# A Minibinder Against a Fasciclin Domain-Containing Protein

The target is a fasciclin domain-containing protein from Pseudomonadota.

Target sequence: MIGGQAMLPDRDILENMTSSPMHSTLVAALKDSGVAAALKANGQFTIFAPTNAAMASGTQNKSTLARRMSYLIVPGKYDSQALLRLINEAGGDARLRTAEGGTLVARMNGPTNIVVMDEKGNTADIAIYDVRDKNGIIHVVDRALEPSGAARQVAAN

Starting binder sequence: SEKFIAVLMIRMLILNPIYGKPEFDLEDARGQLERMKEVAEKRGGEEFKESLETIEEILRKAGEGDKDEVKRLMIDFYNKLTDEFEAELEKLQ

Structure prediction before any mutation:
Amino acid sequence: MIGGQAMLPDRDILENMTSSPMHSTLVAALKDSGVAAALKANGQFTIFAPTNAAMASGTQNKSTLARRMSYLIVPGKYDSQALLRLINEAGGDARLRTAEGGTLVARMNGPTNIVVMDEKGNTADIAIYDVRDKNGIIHVVDRALEPSGAARQVAAN
Amino acid sequence: SEKFIAVLMIRMLILNPIYGKPEFDLEDARGQLERMKEVAEKRGGEEFKESLETIEEILRKAGEGDKDEVKRLMIDFYNKLTDEFEAELEKLQ
């Protein structure tokens, strides 16, 4: 249950978020930026989905909207168990490559909590883990996550 | 724009086999390459001709079974598409 609405595993990420009253701002932003169309691609995705309250305290500049929306999406299926495994394998800080090209860092905050850090130094708690969708995972976060805005390349090493 | 959406989709599909799993799986990569081809064909015109040629070349290499070469080629393709992605983002500003 997210915001009083059931999230159904046979629906995709966008369908489930559209049903969430806590994510109306995010859904509007995904649609306005054009990024929502990318979530309909065949594949598995993880979205770190800020609530309406989290979005209200973040950047409101429309010129960066597409970059900021792309930054919330990590290609691949990163449920809480996958995140914990990556954190352990990385020795504390798991780096997640976003659709924007920038990095989110997942780490433990205490024995049971995972937090996600953006490139501007913001740290978000995952308030609701592991919302399962047909095409991936939603993690509900309590803070807007923002990229630094620098262009990025992937190293072959 | 259709170009922005297509470039974003293709970049996301490249990242799945590279970063979405602990190990690079050649058959998964072939599946993602086929999806990239569909995106380029459906949304592209002449602007995606080079991307389609690149996807076809990587698919041909995947058929030869050298997964390290396929991974390298996909990373190179991703980096080239990053230039296109940044150009499209600048148009939206």

Every structure and every binding outcome described here was computed, not measured.

Trial 1. Met9→Trp was predicted to weaken binding. Position 9 lies on the binder's helix 1, where the methionine packed against two small target residues, Ala38 and Ala41. The tryptophan kept Ala41 but lost Ala38, and the binder's Asn16 lost its contact with the target's Pro75. The broad, rigid indole was probably too large for a surface built from alanines. The starting design stayed as the baseline.

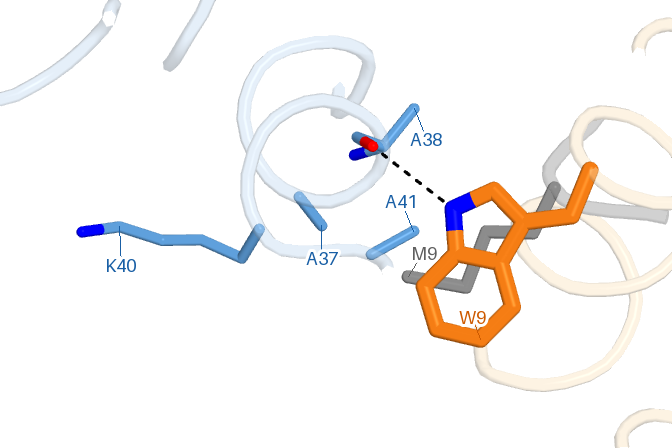
Met9→Trp near target residues Ala37, Ala38, Lys40 and Ala41, with the old side chain in gray, the new one in orange and the target in blue. Only one of the repeated predictions is pictured each time, with dashes for its possible hydrogen bonds; the text follows the consensus of the predictions, so the two can differ.

Trial 2. Following Leu13→Met, this binder was predicted to bind the target far more tightly. Leu13, also on helix 1, had only grazed the target's Asn42; Met13 packed against Ala41. Elsewhere, the binder's Gln32 gained hydrogen bonds to Asn42, one of them to its backbone, and Asn16 reached Gly43. Contacts from Leu15 to Arg97, Asn16 to Pro75 and Gln93 to Ser63 were lost. The longer, unbranched methionine probably suits the small alanine better. Met13 was carried forward into the new baseline.

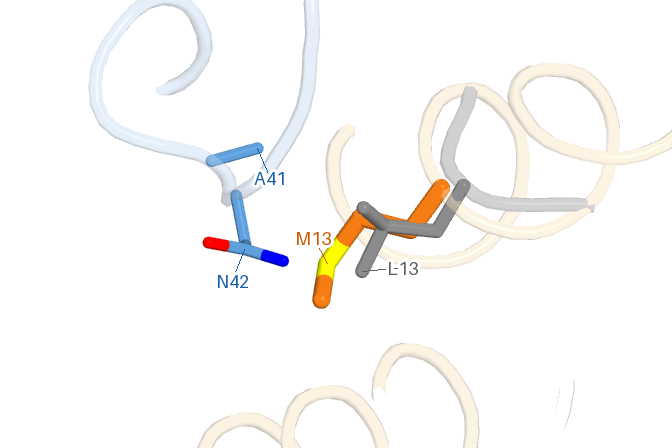
Leu13→Met beside target residues Ala41 and Asn42.

Trial 3. One would expect the Arg35→Glu variant, compared with the baseline, to bind the target about as tightly. Position 35 is on helix 2, and both the arginine and the glutamate packed against the target's Asn42. Reversing the charge probably mattered little because asparagine is polar but uncharged. The swap was not carried forward, so Arg35 remained.

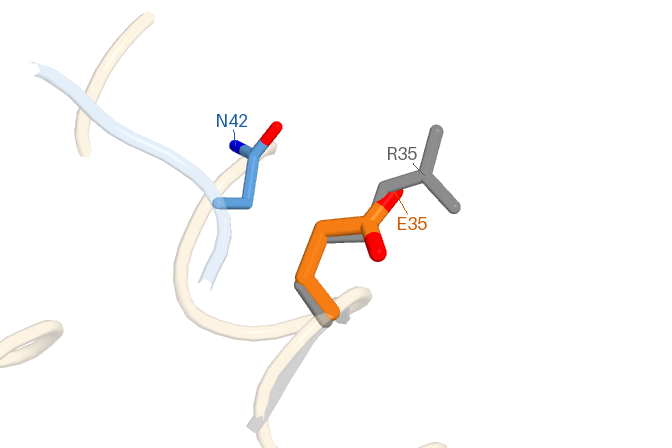
Arg35→Glu beside target residue Asn42.

Trial 4. After Asn16→Met and Gln32→Tyr, the binder was predicted to bind more loosely. In the baseline, Asn16 packed on the target's Gly43 and Gln44 and hydrogen-bonded to the backbone of Gln44, while Gln32 held its hydrogen bonds to Asn42. Met16 spread further, onto Phe45 and Pro75, and Tyr32 packed on Asn42 and Gly43, but all of those hydrogen bonds disappeared. The added surface probably did not repay the lost polar contacts. The baseline stood, and the two swaps cannot be separated.

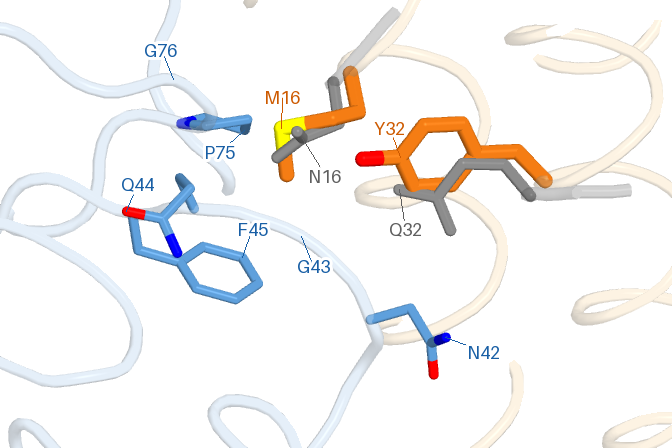
Asn16→Met and Gln32→Tyr near target residues Asn42, Gly43, Gln44, Phe45, Pro75 and Gly76.

Trial 5. So, the variant with Asn16→Glu, Glu38→Ala and Glu50→Ala versus the baseline: it was predicted to bind far more weakly. Asn16 had its contacts with Gly43 and Gln44 to lose, whereas Glu38 on helix 2 and Glu50 on helix 3 had no steady contact with the target. The variant could not be placed on the target with confidence, so its new contacts cannot be read and the cause stays open. None of the three swaps was kept.

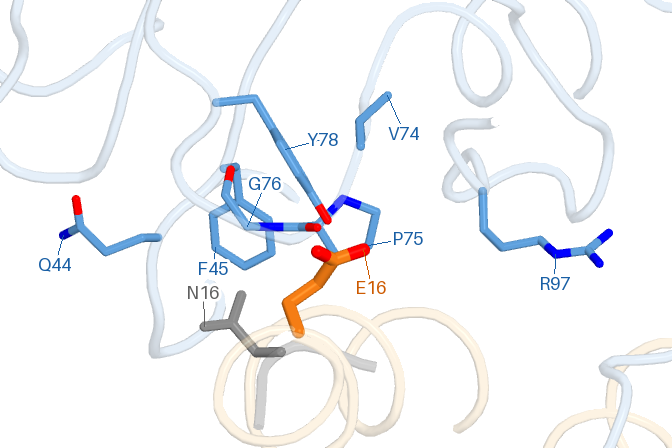
Asn16→Glu, laid onto the earlier design's pose, near target residues Gln44, Phe45, Pro75 and Arg97.

Trial 6. The combination of Asn16→Ala, Gln32→Tyr and Leu89→Val was predicted to weaken binding greatly. Ala16 merely brushed Pro75, and Tyr32 made no steady contact, ending the hydrogen bonds to Gln44 and Asn42. On helix 4, Leu89 had packed on the target's Ala66 and Arg67; Val89 made only slight contact with Ser63 and Arg67. Met13 also lost Ala41. New contacts from Arg11, Leu15 and Thr82 did not offset this. The shorter side chains at 16 and 89 probably left gaps, though the trial cannot divide the blame. The baseline was unchanged.

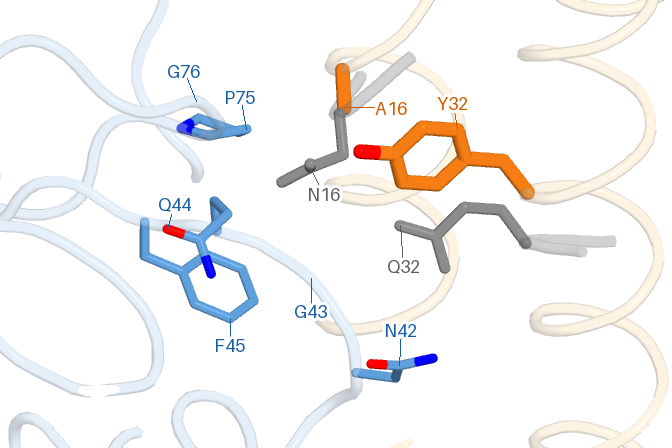
Asn16→Ala and Gln32→Tyr near target residues Asn42, Gly43, Gln44, Phe45, Pro75 and Gly76.

Trial 7. Following Arg11→Leu, Asn16→Glu and Leu89→Val, this binder was predicted to bind the target far less tightly. In the baseline, Arg11 on helix 1 lightly touched the target loop around Ala99 and Glu100, Asn16 held Gln44, and Leu89 packed on Ala66 and Arg67. No dependable arrangement of the new complex emerged, so what replaced those contacts is unknown, as is each swap's share in the loss. All three were dropped.

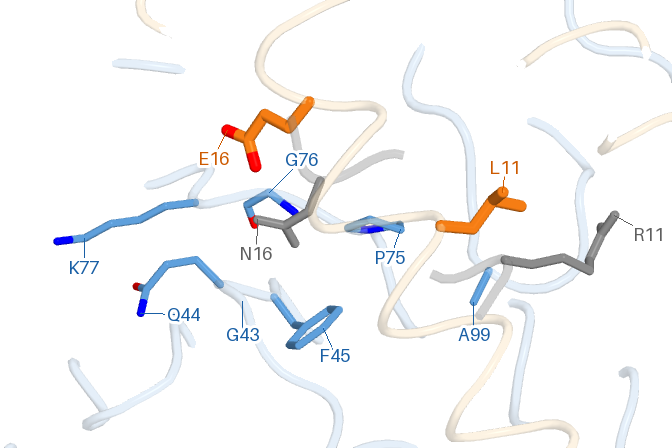
Arg11→Leu and Asn16→Glu, laid onto the earlier design's pose, near target residues Gly43, Gln44, Phe45, Pro75 and Ala99.

Trial 8. One would expect the variant with Asn16→Glu and Ile58→Met, compared with the baseline, to bind the target more weakly. Glu16 only skimmed Gly43, Gln44, Pro75 and Gly76, without the hydrogen bond Asn16 had made. Met13 lost Ala41, and Gln32 lost its hydrogen bonds to Asn42. Position 58, on helix 3, had no steady target contact before or after. The loss of polar contacts probably outweighed small gains by Leu15 on Arg97 and Gln93 on Ser63. The baseline held.

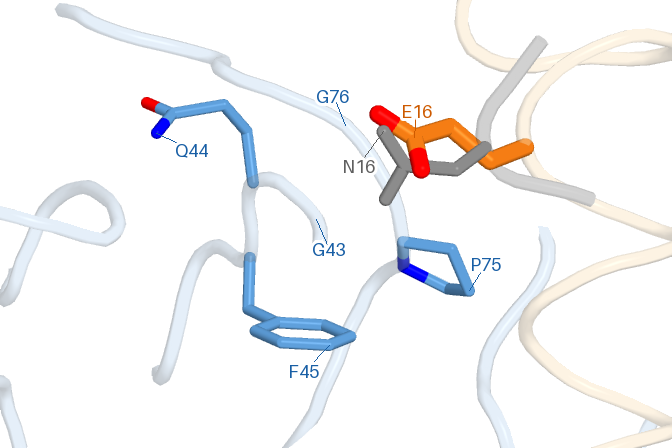
Asn16→Glu near target residues Gly43, Gln44, Phe45, Pro75 and Gly76.

Trial 9. After Asn16→Met, Tyr19→Arg and Phe85→Leu, the binder was predicted to bind far more loosely. Tyr19, on helix 1, had packed on the target's Arg97, and Phe85, on helix 4, on Glu100. The new complex had no reliable placement, so its contacts are unknown. One possible factor is that Arg19 brought a positive charge toward the positively charged Arg97, but the other two swaps may have contributed. The baseline was retained.

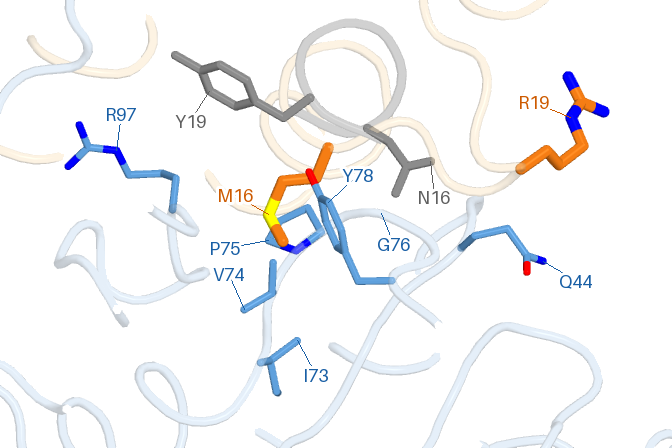
Asn16→Met and Tyr19→Arg, laid onto the earlier design's pose, near target residues Gln44, Pro75, Tyr78 and Arg97.

Trial 10. So, the variant with Asn16→Met and Ile18→Phe versus the baseline: it was predicted to bind far more weakly. Asn16 again stood to lose its hydrogen bond to the backbone of Gln44, while Ile18, on helix 1, had no steady contact with the target. The model again gave no trustworthy pose, and the earlier contacts do not explain so large a drop. Neither swap went forward.

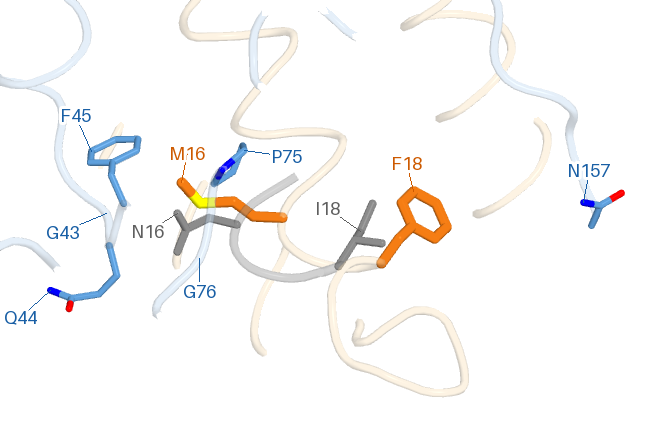
Asn16→Met and Ile18→Phe near target residues Gly43, Gln44, Phe45, Pro75, Gly76 and Asn157.

Trial 11. The combination of Asn16→Glu, Ala40→Val and Glu90→Ala was predicted to improve binding. Here Glu16 kept the hydrogen bond to the backbone of Gln44 and packed on Gly43, Phe45 and Pro75. Positions 40, on helix 2, and 90, on helix 4, had no steady target contact before or after. Thr82 gained a hydrogen bond to the backbone of Arg152, while Met12 lost Pro75. Glutamate's extra length probably let it touch more of the target without giving up the polar contact. Still, Glu16 had fared badly in other company, so the credit is shared. All three swaps entered the new baseline.

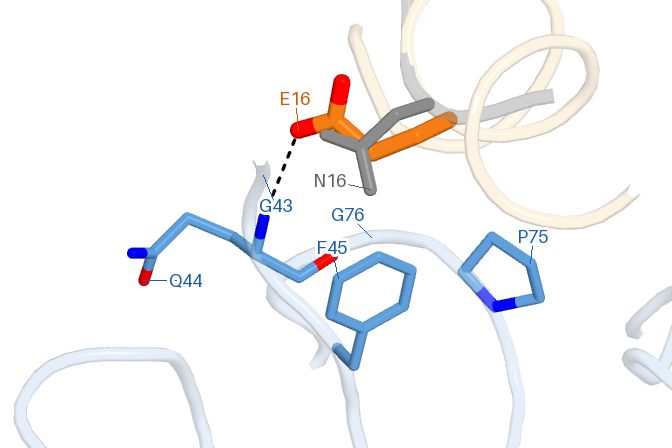
Asn16→Glu near target residues Gly43, Gln44, Phe45, Pro75 and Gly76.

Trial 12. Following Ile5→Tyr and Gln93→Trp, this binder was predicted to bind the target far less tightly. Ile5, on helix 1, had packed on the target's Ala37, and Gln93, in the binder's final loop, on Thr64. Both replacements are bulky aromatics, which may have been hard to fit, but the complex could not be modelled confidently enough to show it. The baseline kept Ile5 and Gln93.

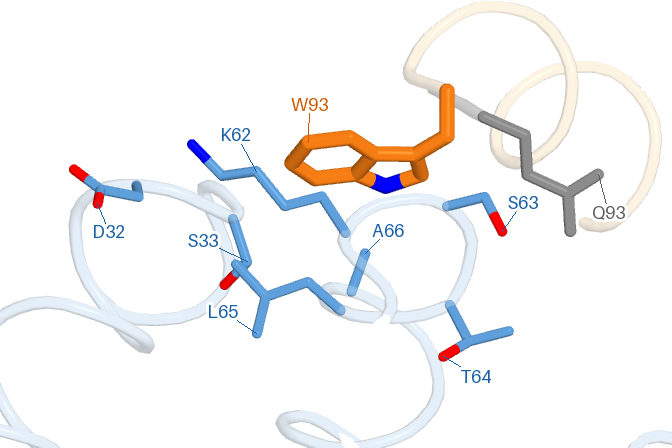
Gln93→Trp near target residues Ser33, Ser63, Thr64 and Ala66.

Trial 13. One would expect the Tyr78→Arg variant, compared with the baseline, to bind the target more weakly. Tyr78, on helix 4, had packed on the target's Val154. Arg78 instead hydrogen-bonded to the backbone of Ala155 but sat close to Arg97, a like charge. Arg11 and Glu86 gained contacts, while Leu8 lost Ala99, Glu16 lost Pro75 and Tyr19 lost Val154. Repulsion between the two arginines probably contributed. Tyr78 stayed in the baseline.

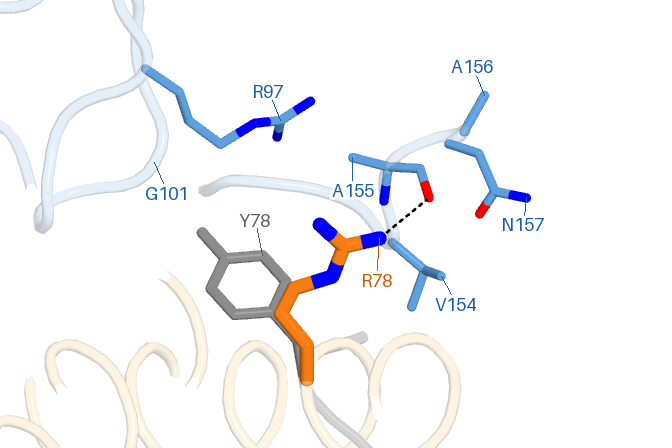
Tyr78→Arg near target residues Arg97, Val154, Ala155 and Ala156.

Trial 14. After Asp28→Phe, Arg35→Glu and Glu50→Ala, the binder was predicted to bind far more loosely. Glu35 still packed on Asn42 and added a hydrogen bond to it. Positions 28, on helix 2, and 50, on helix 3, had no steady target contact before or after. Tyr19 lost Val154, Ile75 lost Ala156, and Thr82 lost its hydrogen bond to the backbone of Arg152; Met12 regained Pro75. These changes do not clearly account for so large a drop. The baseline was left alone.

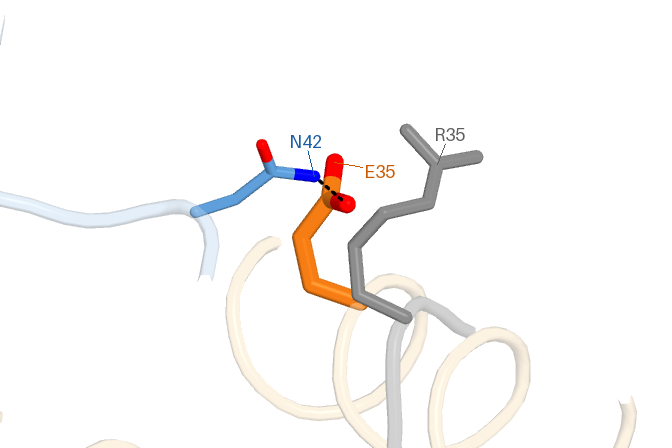
Arg35→Glu beside target residue Asn42, in the variant that also carried Asp28→Phe and Glu50→Ala.

Trial 15. So, the variant with Pro17→Val and Arg35→Glu versus the baseline: it was predicted to bind more tightly. Position 17, on helix 1, had no steady target contact with either residue, and Glu35 packed on Asn42 much as Arg35 had. Arg11 gained a hydrogen bond to the backbone of Ala99, but Leu8 lost Ala99, and Tyr19 and Ile75 both lost Val154. The contacts alone do not explain the gain, and the two swaps were not separated. Both were carried forward.

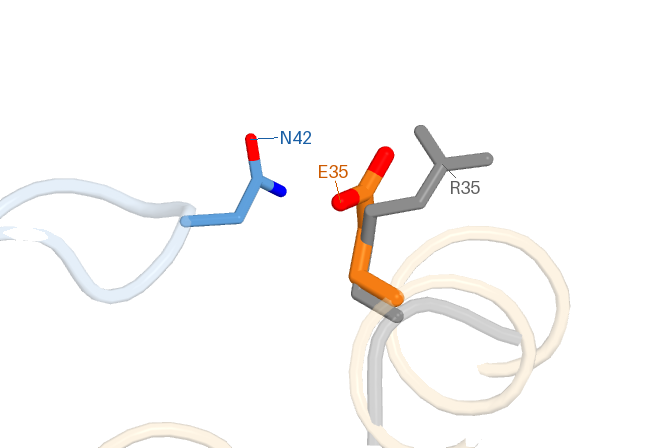
Arg35→Glu beside target residue Asn42, in the variant that also carried Pro17→Val.

The variant from trial 15 was the best overall, and was predicted to bind far more tightly than the starting design. It combined Leu13→Met, Asn16→Glu, Pro17→Val, Arg35→Glu, Ala40→Val and Glu90→Ala.

Final binder sequence: SEKFIAVLMIRMMILEVIYGKPEFDLEDARGQLEEMKEVVEKRGGEEFKESLETIEEILRKAGEGDKDEVKRLMIDFYNKLTDEFEAELAKLQ

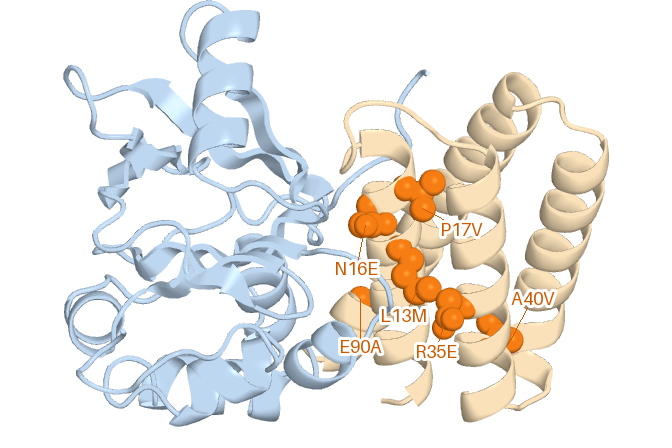
The whole final complex, with the target in pale blue, the binder in pale orange and the side chains that differ from the start shown as orange spheres.

## What this target wants from a binder

The predictions favor a binder whose helix 1 carries most of the interface, with helices 2 and 4 in support. Against the target's alanines at 37, 38 and 41, helix 1 needs slim hydrophobic side chains. Methionine at 13 has the clearest support, having been tested alone, and methionine was also favored over tryptophan at 9.

Around Asn42 to Gln44, the predictions favor polar side chains that can hydrogen-bond while packing. Glutamine at 32 looked better than tyrosine, though tyrosine was tried only alongside changes at 16. Position 16 depends on its company: glutamate appears in the best design but also in three weaker variants, while methionine and alanine appeared only in weaker ones. Position 35 tolerated either charge.

On helix 4, leucine at 89 covers Ala66 and Arg67, and both variants with valine there fared far worse, always with other swaps. Glu86 pairs its negative charge with Arg67, a sensible match that was never tested. Near Arg97, added positive charge is best avoided: arginine at 78 weakened predicted binding on its own, and arginine at 19 appeared in a much weaker combination.

Finally, residues that do not touch the target still deserve care. Several variants that changed them shifted markedly in predicted binding, for reasons the contacts do not reveal.